A binder for this site on the four-helix bundle copper-binding protein of Christiangramia forsetii has to cover a helical face of mixed chemistry. Isoleucines, alanines, a leucine and a tyrosine offer nonpolar surface, while the arginines, glutamates and lysine beside them are costly to bury without a polar partner.

The target sequence: MRNEKLITALGNCINHCNYCADACLGEDDVQKMVKCIRLDRICAEACAALNQILAVDGAEVTGLVKYCKEICRKCADECSKHETQHCKDCAKACEECERACEEFLA

The starting design, an 88-residue minibinder: SLADEARESAVKFLRLILLDEEPSDDDIDELIDEIEEIYRETGDDIDEYIERLAELFEERGYDVEEIDVKGIAFIFARYNIFKEAEEN

Modelled complex:
């Protein structure tokens, strides 16, 4: 599959971000998690948009890949502030996605 | 259609970015129309496209960071690519 490594990393990132956002809503102090939830949802939506256009052969994707790299880093940094497993897992997935974006751009 | 799905995704993304401003459905529809017009007017000049989007949001009183203006720019560019492909 064309761009399989990046598409796979994006899909994993989407899944973890969506799971993490929902899991954060179940925490005792949801107010502490609002920024994490927001970035999870933004990151998931951006990664999904990139996955869709990557399936189109010849589409210009460089700008969106650069954006996804940046937003994945921002999401990972926010999730890393929290000690819950869903935040740790999400931060790892976002870092792996950021790396996949960087490798695509190289 | 892919264009319809891309539009719904772009709207959802825009609402996530503007969450604190709580724009109405009419506000969102107007923003989308203006973003599409700017995209058509700027052509292949990506830097001008992003700059004009930043000006649009500032004029409307939205506090949008540069990273988020870029996100909006590229997600809506994707929508326009699908829209144009379906028209041909």
């Amino acid at each position: 599959m064309r761009n399989e490594k990046l598409i796979t990393a994006l899909g994993n990132c989407i899944n973890h971000c969506n799971y993490c956002a929902d899991a954060c809503l179940g925490e005792d102090d949801v107010q502490k998690m609002v920024k994490c939830i927001r970035l999870d949802r933004i990151c998931a939506e951006a990664c999904a948009a990139l996955n869709q256009i990557l399936a189109v052969d010849g589409a210009e994707v460089t700008g969106l890949v650069k954006y996804c790299k940046e937003i994945c880093r921002k999401c990972a940094d926010e999730c890393s502030k929290h000690e819950t497993q869903h935040c740790k897992d999400c931060a790892k997935a976002c870092e792996e996605c950021e790396r996949a974006c960087e490798e695509f751009l190289a | 259609s892919l264009a319809d799905e891309a539009r719904e995704s772009a709207v959802k993304f825009l609402r996530l970015i503007l969450l604190d401003e709580e724009p109405s459905d009419d506000d969102i529809d107007e923003l989308i129309d203006e973003i599409e017009e700017i995209y058509r007017e700027t052509g292949d000049d990506i830097d001008e496209y992003i700059e004009r989007l930043a000006e649009l949001f500032e004029e409307r009183g939205y506090d949008v960071e540069e990273i988020d203006v870029k996100g909006i720019a590229f997600i809506f560019a994707r929508y326009n690519i699908f829209k144009e492909a379906e028209e041909n």

All structures and outcomes here come from computation, not from experiment. The binder's first helix meets target Arg38, Arg41, Ile42 and Glu45, and its fourth runs from target Glu70 and Tyr67 toward Ile53 and Val56. Each mutant is made from the running best, initially this design.

The first mutant changes leucine 19 to glutamate, replacing a side chain that rests against target Arg38. Relative to the running best, this is predicted to weaken the association greatly. The glutamate only grazes Arg38 and forms no salt bridge, and distant contacts with target Glu70 and Lys74 disappear. Nonpolar cover for the arginine seems more useful here than an opposite charge.

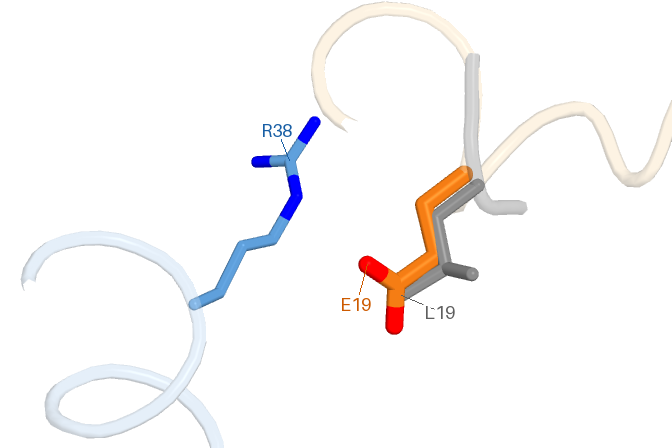
Leucine 19 to glutamate beside target Arg38, with the old side chain gray, the new one orange and target residues blue. The close-ups each come from a single predicted structure, whose polar contacts are dashed; the description keeps to bonds found in a majority of the models.

Next come arginine 7 to phenylalanine and phenylalanine 82 to leucine. Binder Arg7 has no lasting target contact, whereas Phe82 covers target Gln52, Ile53 and Val56. The pair yields a much looser binder in the model. Leu82 only brushes Gln52 and Val56, and binder Lys12 loses target Glu45. Leucine may be too small for this patch, though the substitutions are not separated.

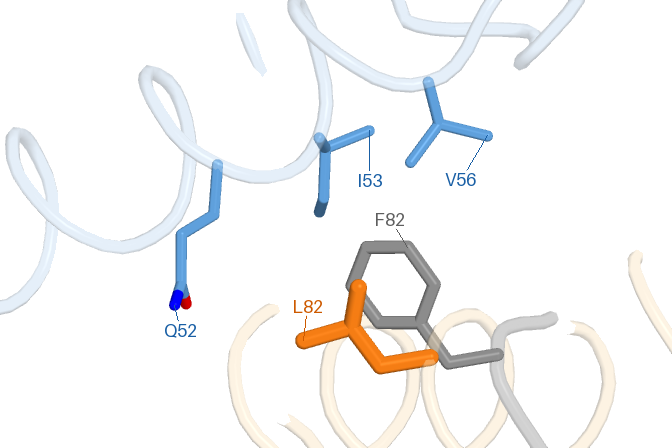
Phenylalanine 82 to leucine, with target Gln52, Ile53 and Val56.

Arginine 7 to lysine is paired with serine 9 to arginine, where the serine hydrogen-bonds to target Glu45. This variant is predicted to bind far less strongly than the running best. Arg9 forms a salt bridge with Glu45, but contacts with target Glu70 and Lys74 are lost. The bulkier residue may shift the binder.

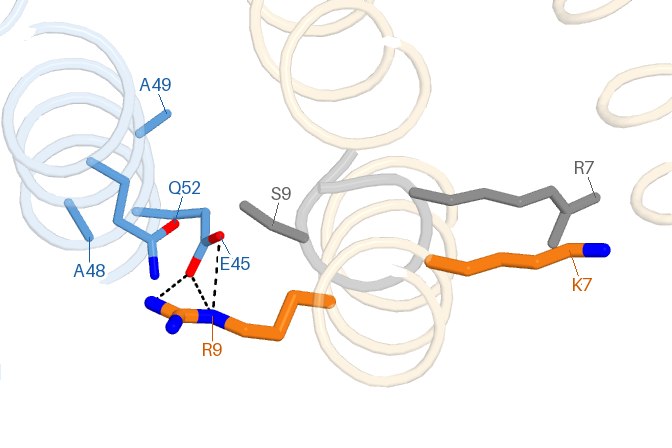
Serine 9 to arginine and arginine 7 to lysine, with target Glu45, Ala48, Ala49 and Gln52.

Lysine 12 to arginine and isoleucine 75 to methionine alter a salt bridge to target Glu45 and a contact with target Ala49. The model reports impaired binding. Arg12 keeps the bridge, while Met75 reaches Glu45 as well as Ala49, and binder Phe13 loses its contact with Glu45. The longer methionine may crowd its neighbours.

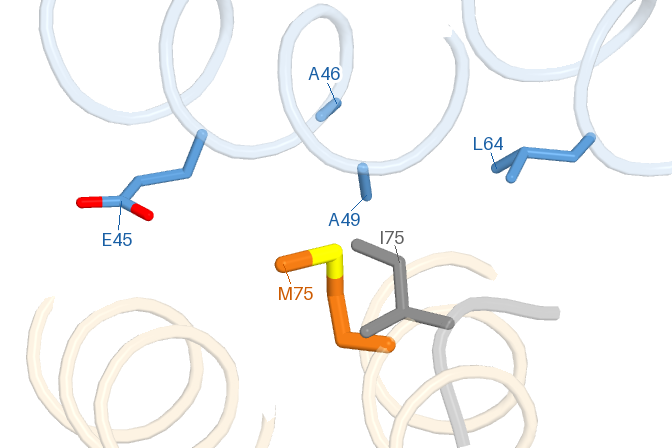
Isoleucine 75 to methionine, with target Glu45, Ala46, Ala49 and Leu64.

Lysine 12 to arginine now comes with isoleucine 67 to leucine, at a position lying against target Tyr67 and Glu70. This mutant is expected to bind more tightly, and it becomes the running best with both substitutions. Each new residue keeps its predecessor's partners, while binder Ile81 gains target Ile53 and the backbone of binder Leu16 hydrogen-bonds to target Arg38. The binder probably seats better, but neither substitution can take sole credit.

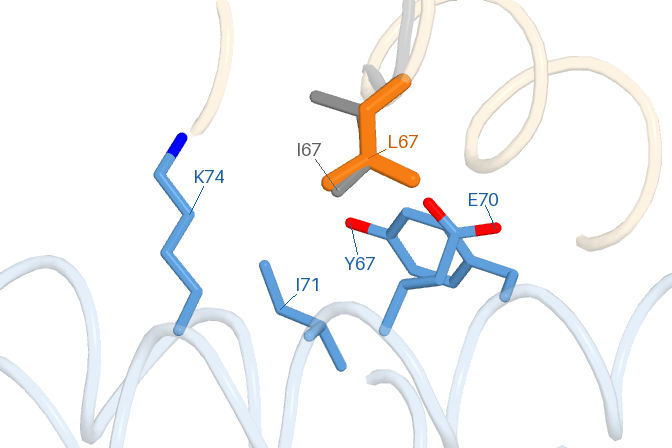
Isoleucine 67 to leucine, with target Tyr67, Glu70, Ile71 and Lys74.

Aspartate 68 to glutamate lengthens a side chain that just skims target Tyr67. Relative to the running best, the modelled association weakens sharply. Glu68 gains a salt bridge with target Lys74, so the contacts do not explain the loss. Binder Glu65 already pairs with that lysine, and another acid may have little to add.

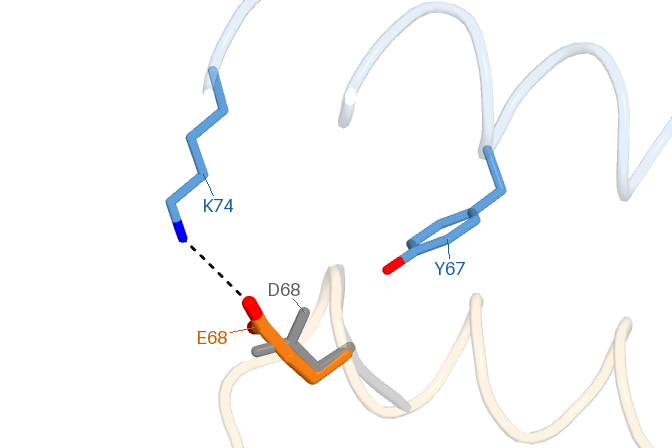
Aspartate 68 to glutamate, with target Tyr67 and Lys74.

Leucine 67 to tyrosine and isoleucine 81 to asparagine replace residues lying against target Tyr67 and Glu70, and target Ile53, respectively. Together they yield a far looser predicted binder. The new tyrosine makes only glancing contacts, Asn81 makes no steady ones, and binder Glu65 loses target Lys74. Poorer packing at both ends of the fourth helix is a likely cause.

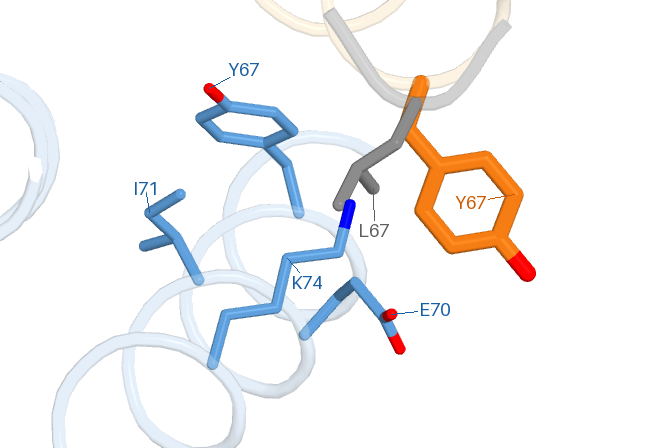
Leucine 67 to tyrosine, with target Tyr67, Glu70, Ile71 and Lys74.

Alanine 77 to glutamine changes a position with no steady hold on the target. The variant is computed to bind more strongly than the running best, and is carried forward. Gln77 lightly touches Glu60 in a target loop. A neutral amide could suit this acidic edge, although so faint a contact hardly explains the gain.

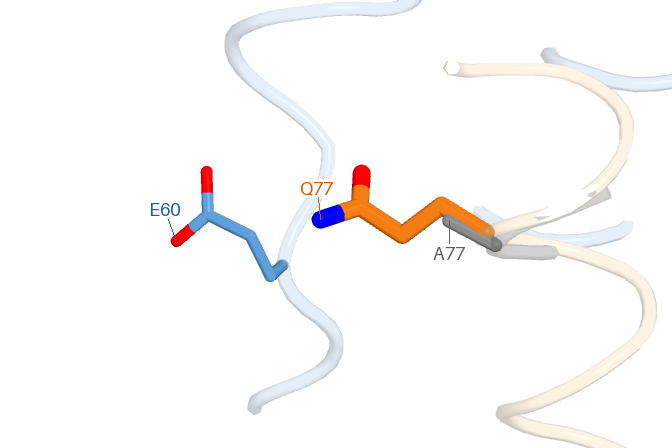
Alanine 77 to glutamine, with target Glu60.

Phenylalanine 13 to valine comes with lysine 70 to methionine. Binder Phe13 spans target Ile42, Glu45 and Tyr67, while Lys70 grazes that tyrosine. The model gives severely impaired binding. Val13 retains only Glu45, Met70 has no stable contact, and binder Ile17 loses target Ile42. Removing the ring probably leaves a gap between two target helices.

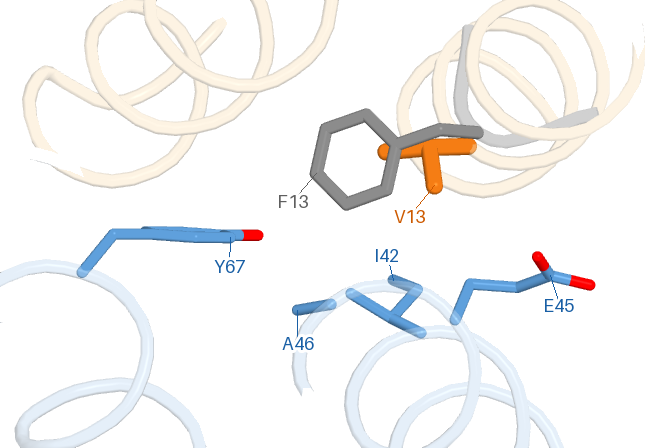
Phenylalanine 13 to valine, with target Ile42, Glu45, Ala46 and Tyr67.

Leucine 2 to methionine accompanies arginine 78 to glutamine. Binder Leu2 brushes target Gln52; Arg78 lies over target Ala49 and Ile53, hydrogen-bonding to Gln52 and the Ala49 backbone. By prediction, this mutant may well bind about as tightly as the running best, which stays. Gln78 reproduces the arginine's contacts and Met2 settles against Gln52, suggesting that position 78 needs no charge.

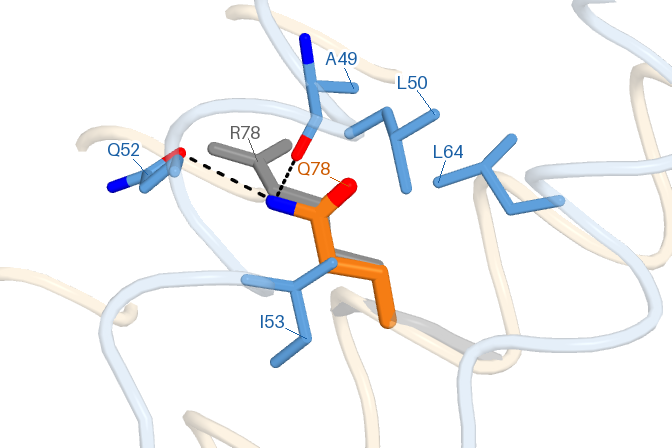
Arginine 78 to glutamine, with target Ala49, Leu50, Gln52, Ile53 and Leu64.

Arginine 12 to lysine and leucine 67 to valine revisit the salt bridge to target Glu45 and the packing on target Tyr67 and Glu70. The predicted association is much weaker than that of the running best. Both new residues keep those partners, so the contacts offer no explanation. Valine's shorter reach or the loss of arginine's broad charged group could matter.

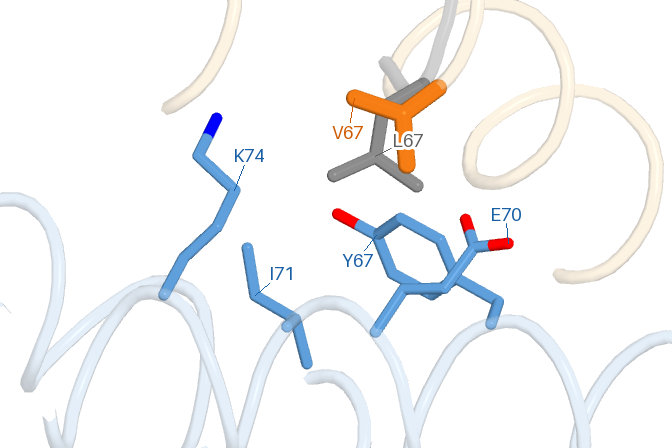
Leucine 67 to valine, with target Tyr67, Glu70, Ile71 and Lys74.

Phenylalanine 13 to valine, at the residue spanning target Ile42, Glu45 and Tyr67, is now combined with glutamate 65 to aspartate, at the salt bridge to target Lys74. The result is a far looser binder in the model. Asp65 preserves the bridge, but Val13 again reaches only Glu45 and binder Ile17 slips off Ile42, which points toward the valine.

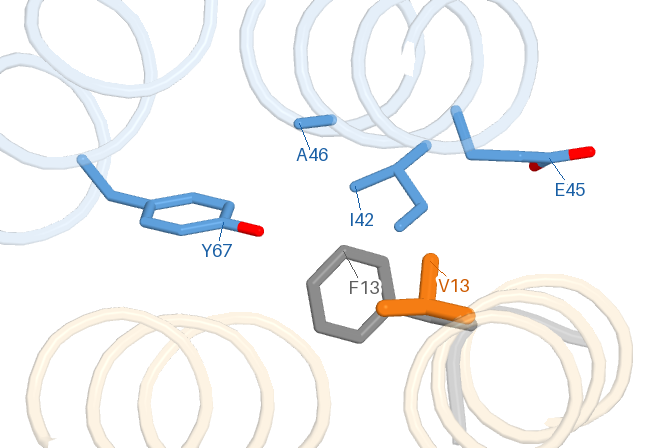
Phenylalanine 13 to valine in the Asp65 mutant, with target Ile42, Glu45, Ala46 and Tyr67.

Another mutant joins phenylalanine 13 to valine with glutamate 58 to lysine, at a third-helix position lacking steady target contact. It is predicted to bind much less strongly. The same packing on target Ile42 and Tyr67 disappears, and binder Arg78 loses its bond to the target Ala49 backbone. Similar losses with three different partner substitutions strongly suggest that the ring matters.

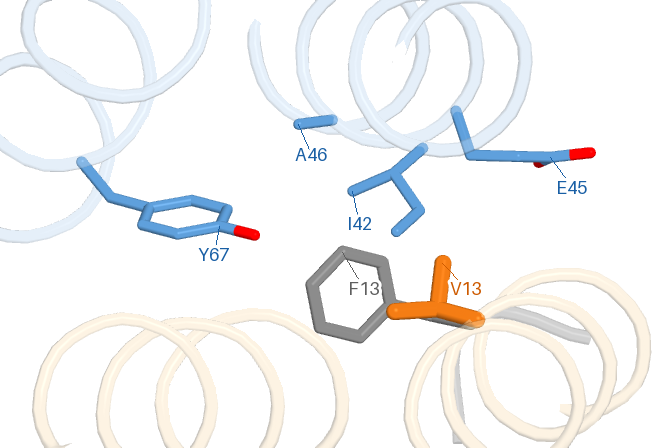
Phenylalanine 13 to valine in the Lys58 mutant, with target Ile42, Glu45, Ala46 and Tyr67.

Leucine 16 to asparagine is tried with lysine 70 to serine. Binder Leu16 lies against target Arg41 and Ile42, and Lys70 skims target Tyr67. Modelled binding is impaired. Asn16 keeps the backbone hydrogen bond to target Arg38 and still meets Ile42, but loses Arg41; Ser70 remains marginal. An amide is probably a poorer cover for this hydrocarbon surface.

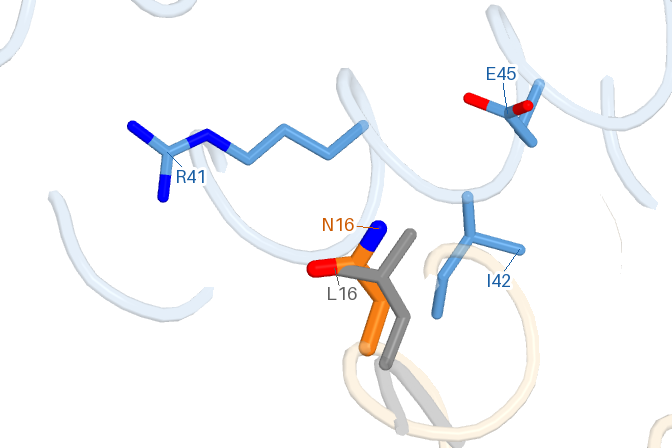
Leucine 16 to asparagine, with target Arg41, Ile42 and Glu45.

Isoleucine 17 to valine comes with leucine 67 to isoleucine. Binder Ile17 touches target Ile42 and bonds to target Arg38 through its backbone, while Leu67 meets target Tyr67 and Glu70. This mutant is expected to bind less tightly than the running best. Val17 loses steady contact, whereas Ile67 keeps its partners and adds target Ile71. The shortening at 17 is the more visible suspect, though the reversion at 67 may contribute.

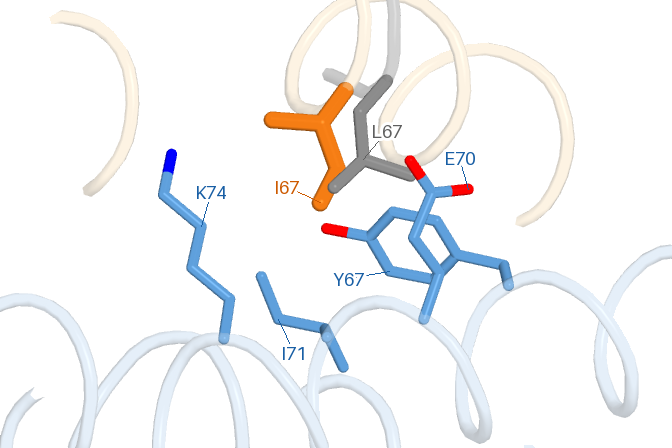
Leucine 67 to isoleucine, with target Tyr67, Glu70, Ile71 and Lys74.

Phenylalanine 13 to tyrosine and aspartate 20 to asparagine alter the ring across target Ile42, Glu45 and Tyr67 and a salt bridge to target Arg38. Relative to the running best, they greatly weaken the computed association. Tyr13 hydrogen-bonds to target Tyr67 but leaves Ile42, and both Asn20 and binder Leu19 lose Arg38. The new bond apparently cannot repay the lost packing and charge pairing.

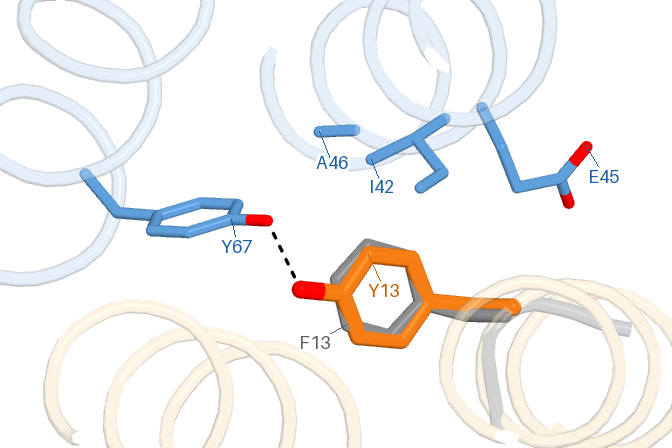
Phenylalanine 13 to tyrosine, with target Ile42, Glu45, Ala46 and Tyr67.

Leucine 67 to tyrosine is combined with lysine 70 to leucine; the old leucine rests on target Tyr67 and Glu70, and the lysine grazes the former. The pair yields a much looser predicted binder. Yet the new tyrosine adds packing on target Ile71 and Lys74 and a hydrogen bond to the Ile71 backbone, while Leu70 stays peripheral. The contacts do not account for this, but both tyrosine mutants fare poorly, hinting that the ring fits awkwardly.

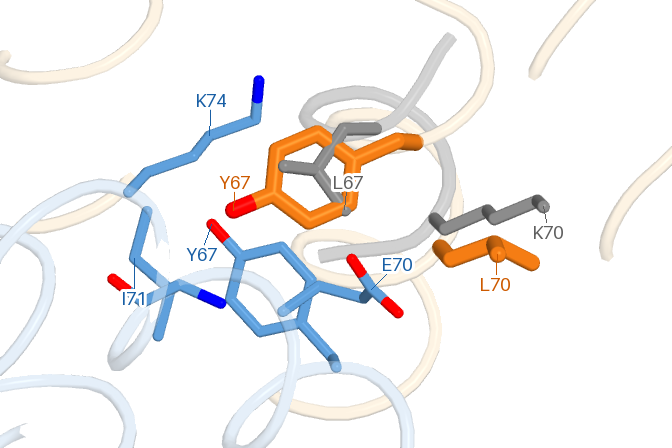
Leucine 67 to tyrosine and lysine 70 to leucine, with target Tyr67, Glu70, Ile71 and Lys74.

Leucine 2 to histidine replaces a residue that brushes target Gln52. The variant is predicted to bind about as strongly as the running best, which is retained. His2 touches Gln52 just as lightly, and binder Glu5 gains a hydrogen bond to it. This position seems too peripheral to discriminate.

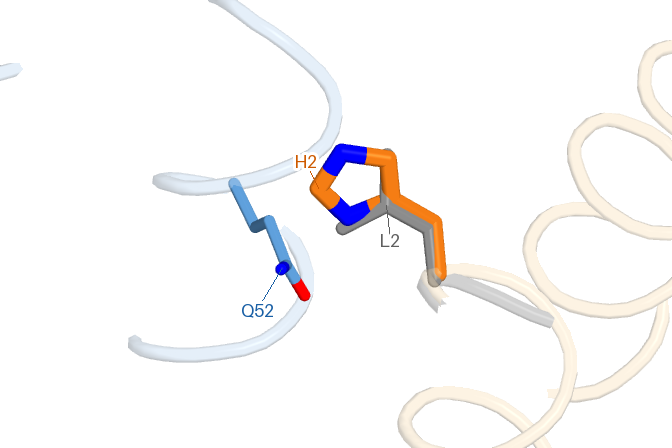
Leucine 2 to histidine, with target Gln52.

Arginine 78 to valine changes the side chain that covers target Ala49 and Ile53 and hydrogen-bonds to Gln52 and the Ala49 backbone. The model shows essentially unaltered binding, and the running best stays. Val78 keeps only the contact with Ile53. As glutamine is also tolerated, the hydrogen bonds here probably contribute little on balance.

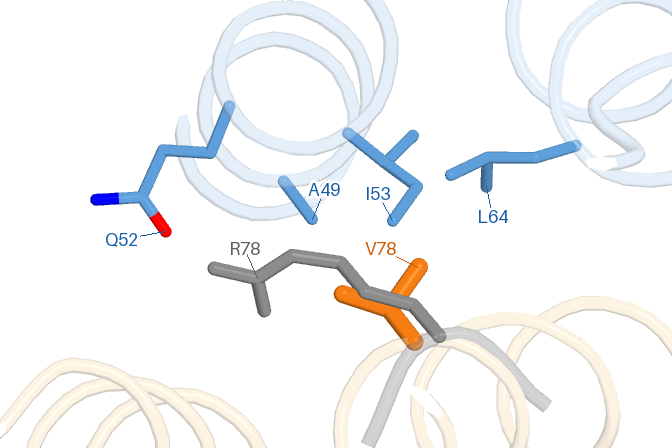
Arginine 78 to valine, with target Ala49, Gln52, Ile53 and Leu64.

The best design overall carries lysine 12 to arginine, isoleucine 67 to leucine and alanine 77 to glutamine. It is predicted to bind better than the start, with a confidently modelled interface.

Its sequence: SLADEARESAVRFLRLILLDEEPSDDDIDELIDEIEEIYRETGDDIDEYIERLAELFEERGYDVEELDVKGIAFIFQRYNIFKEAEEN

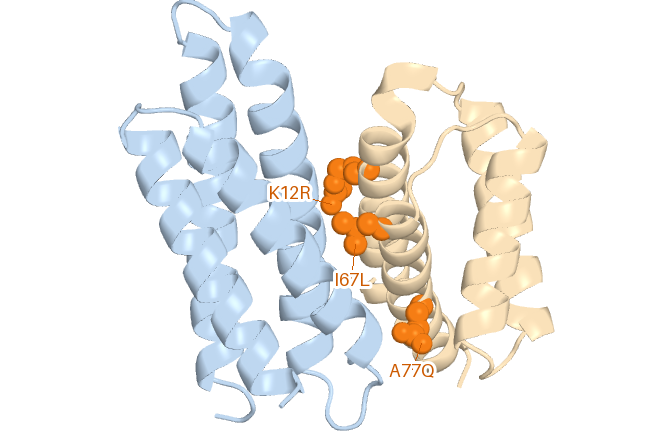
The whole final complex, target pale blue and binder pale orange, with side chains that differ from the start as orange spheres.

On the binder's first helix, the predictions favor phenylalanine at 13 across target Ile42, Glu45 and Tyr67, flanked by full-sized aliphatic residues at 16, 17 and 19. They favor binder Ser9 and Arg12 facing target Glu45, and acids at 20 and 65 for target Arg38 and Lys74. On the fourth helix they favor leucine at 67 against target Tyr67 and Glu70, glutamine at 77 near target Glu60, and Ile81 and Phe82 over the patch around target Ile53. Binder Phe74, against target Gly63 and Leu64, is untested, and positions 2 and 78 appear tolerant.

Many of these preferences rest on paired substitutions and remain inferences. The predictions argue against shrinking the nonpolar contacts at 13, 17 or 82, placing tyrosine or valine at 67, and introducing glutamate at 19 or 68. An extra salt bridge or hydrogen bond is not enough reason for a substitution, since several mutants gain one and still lose predicted affinity.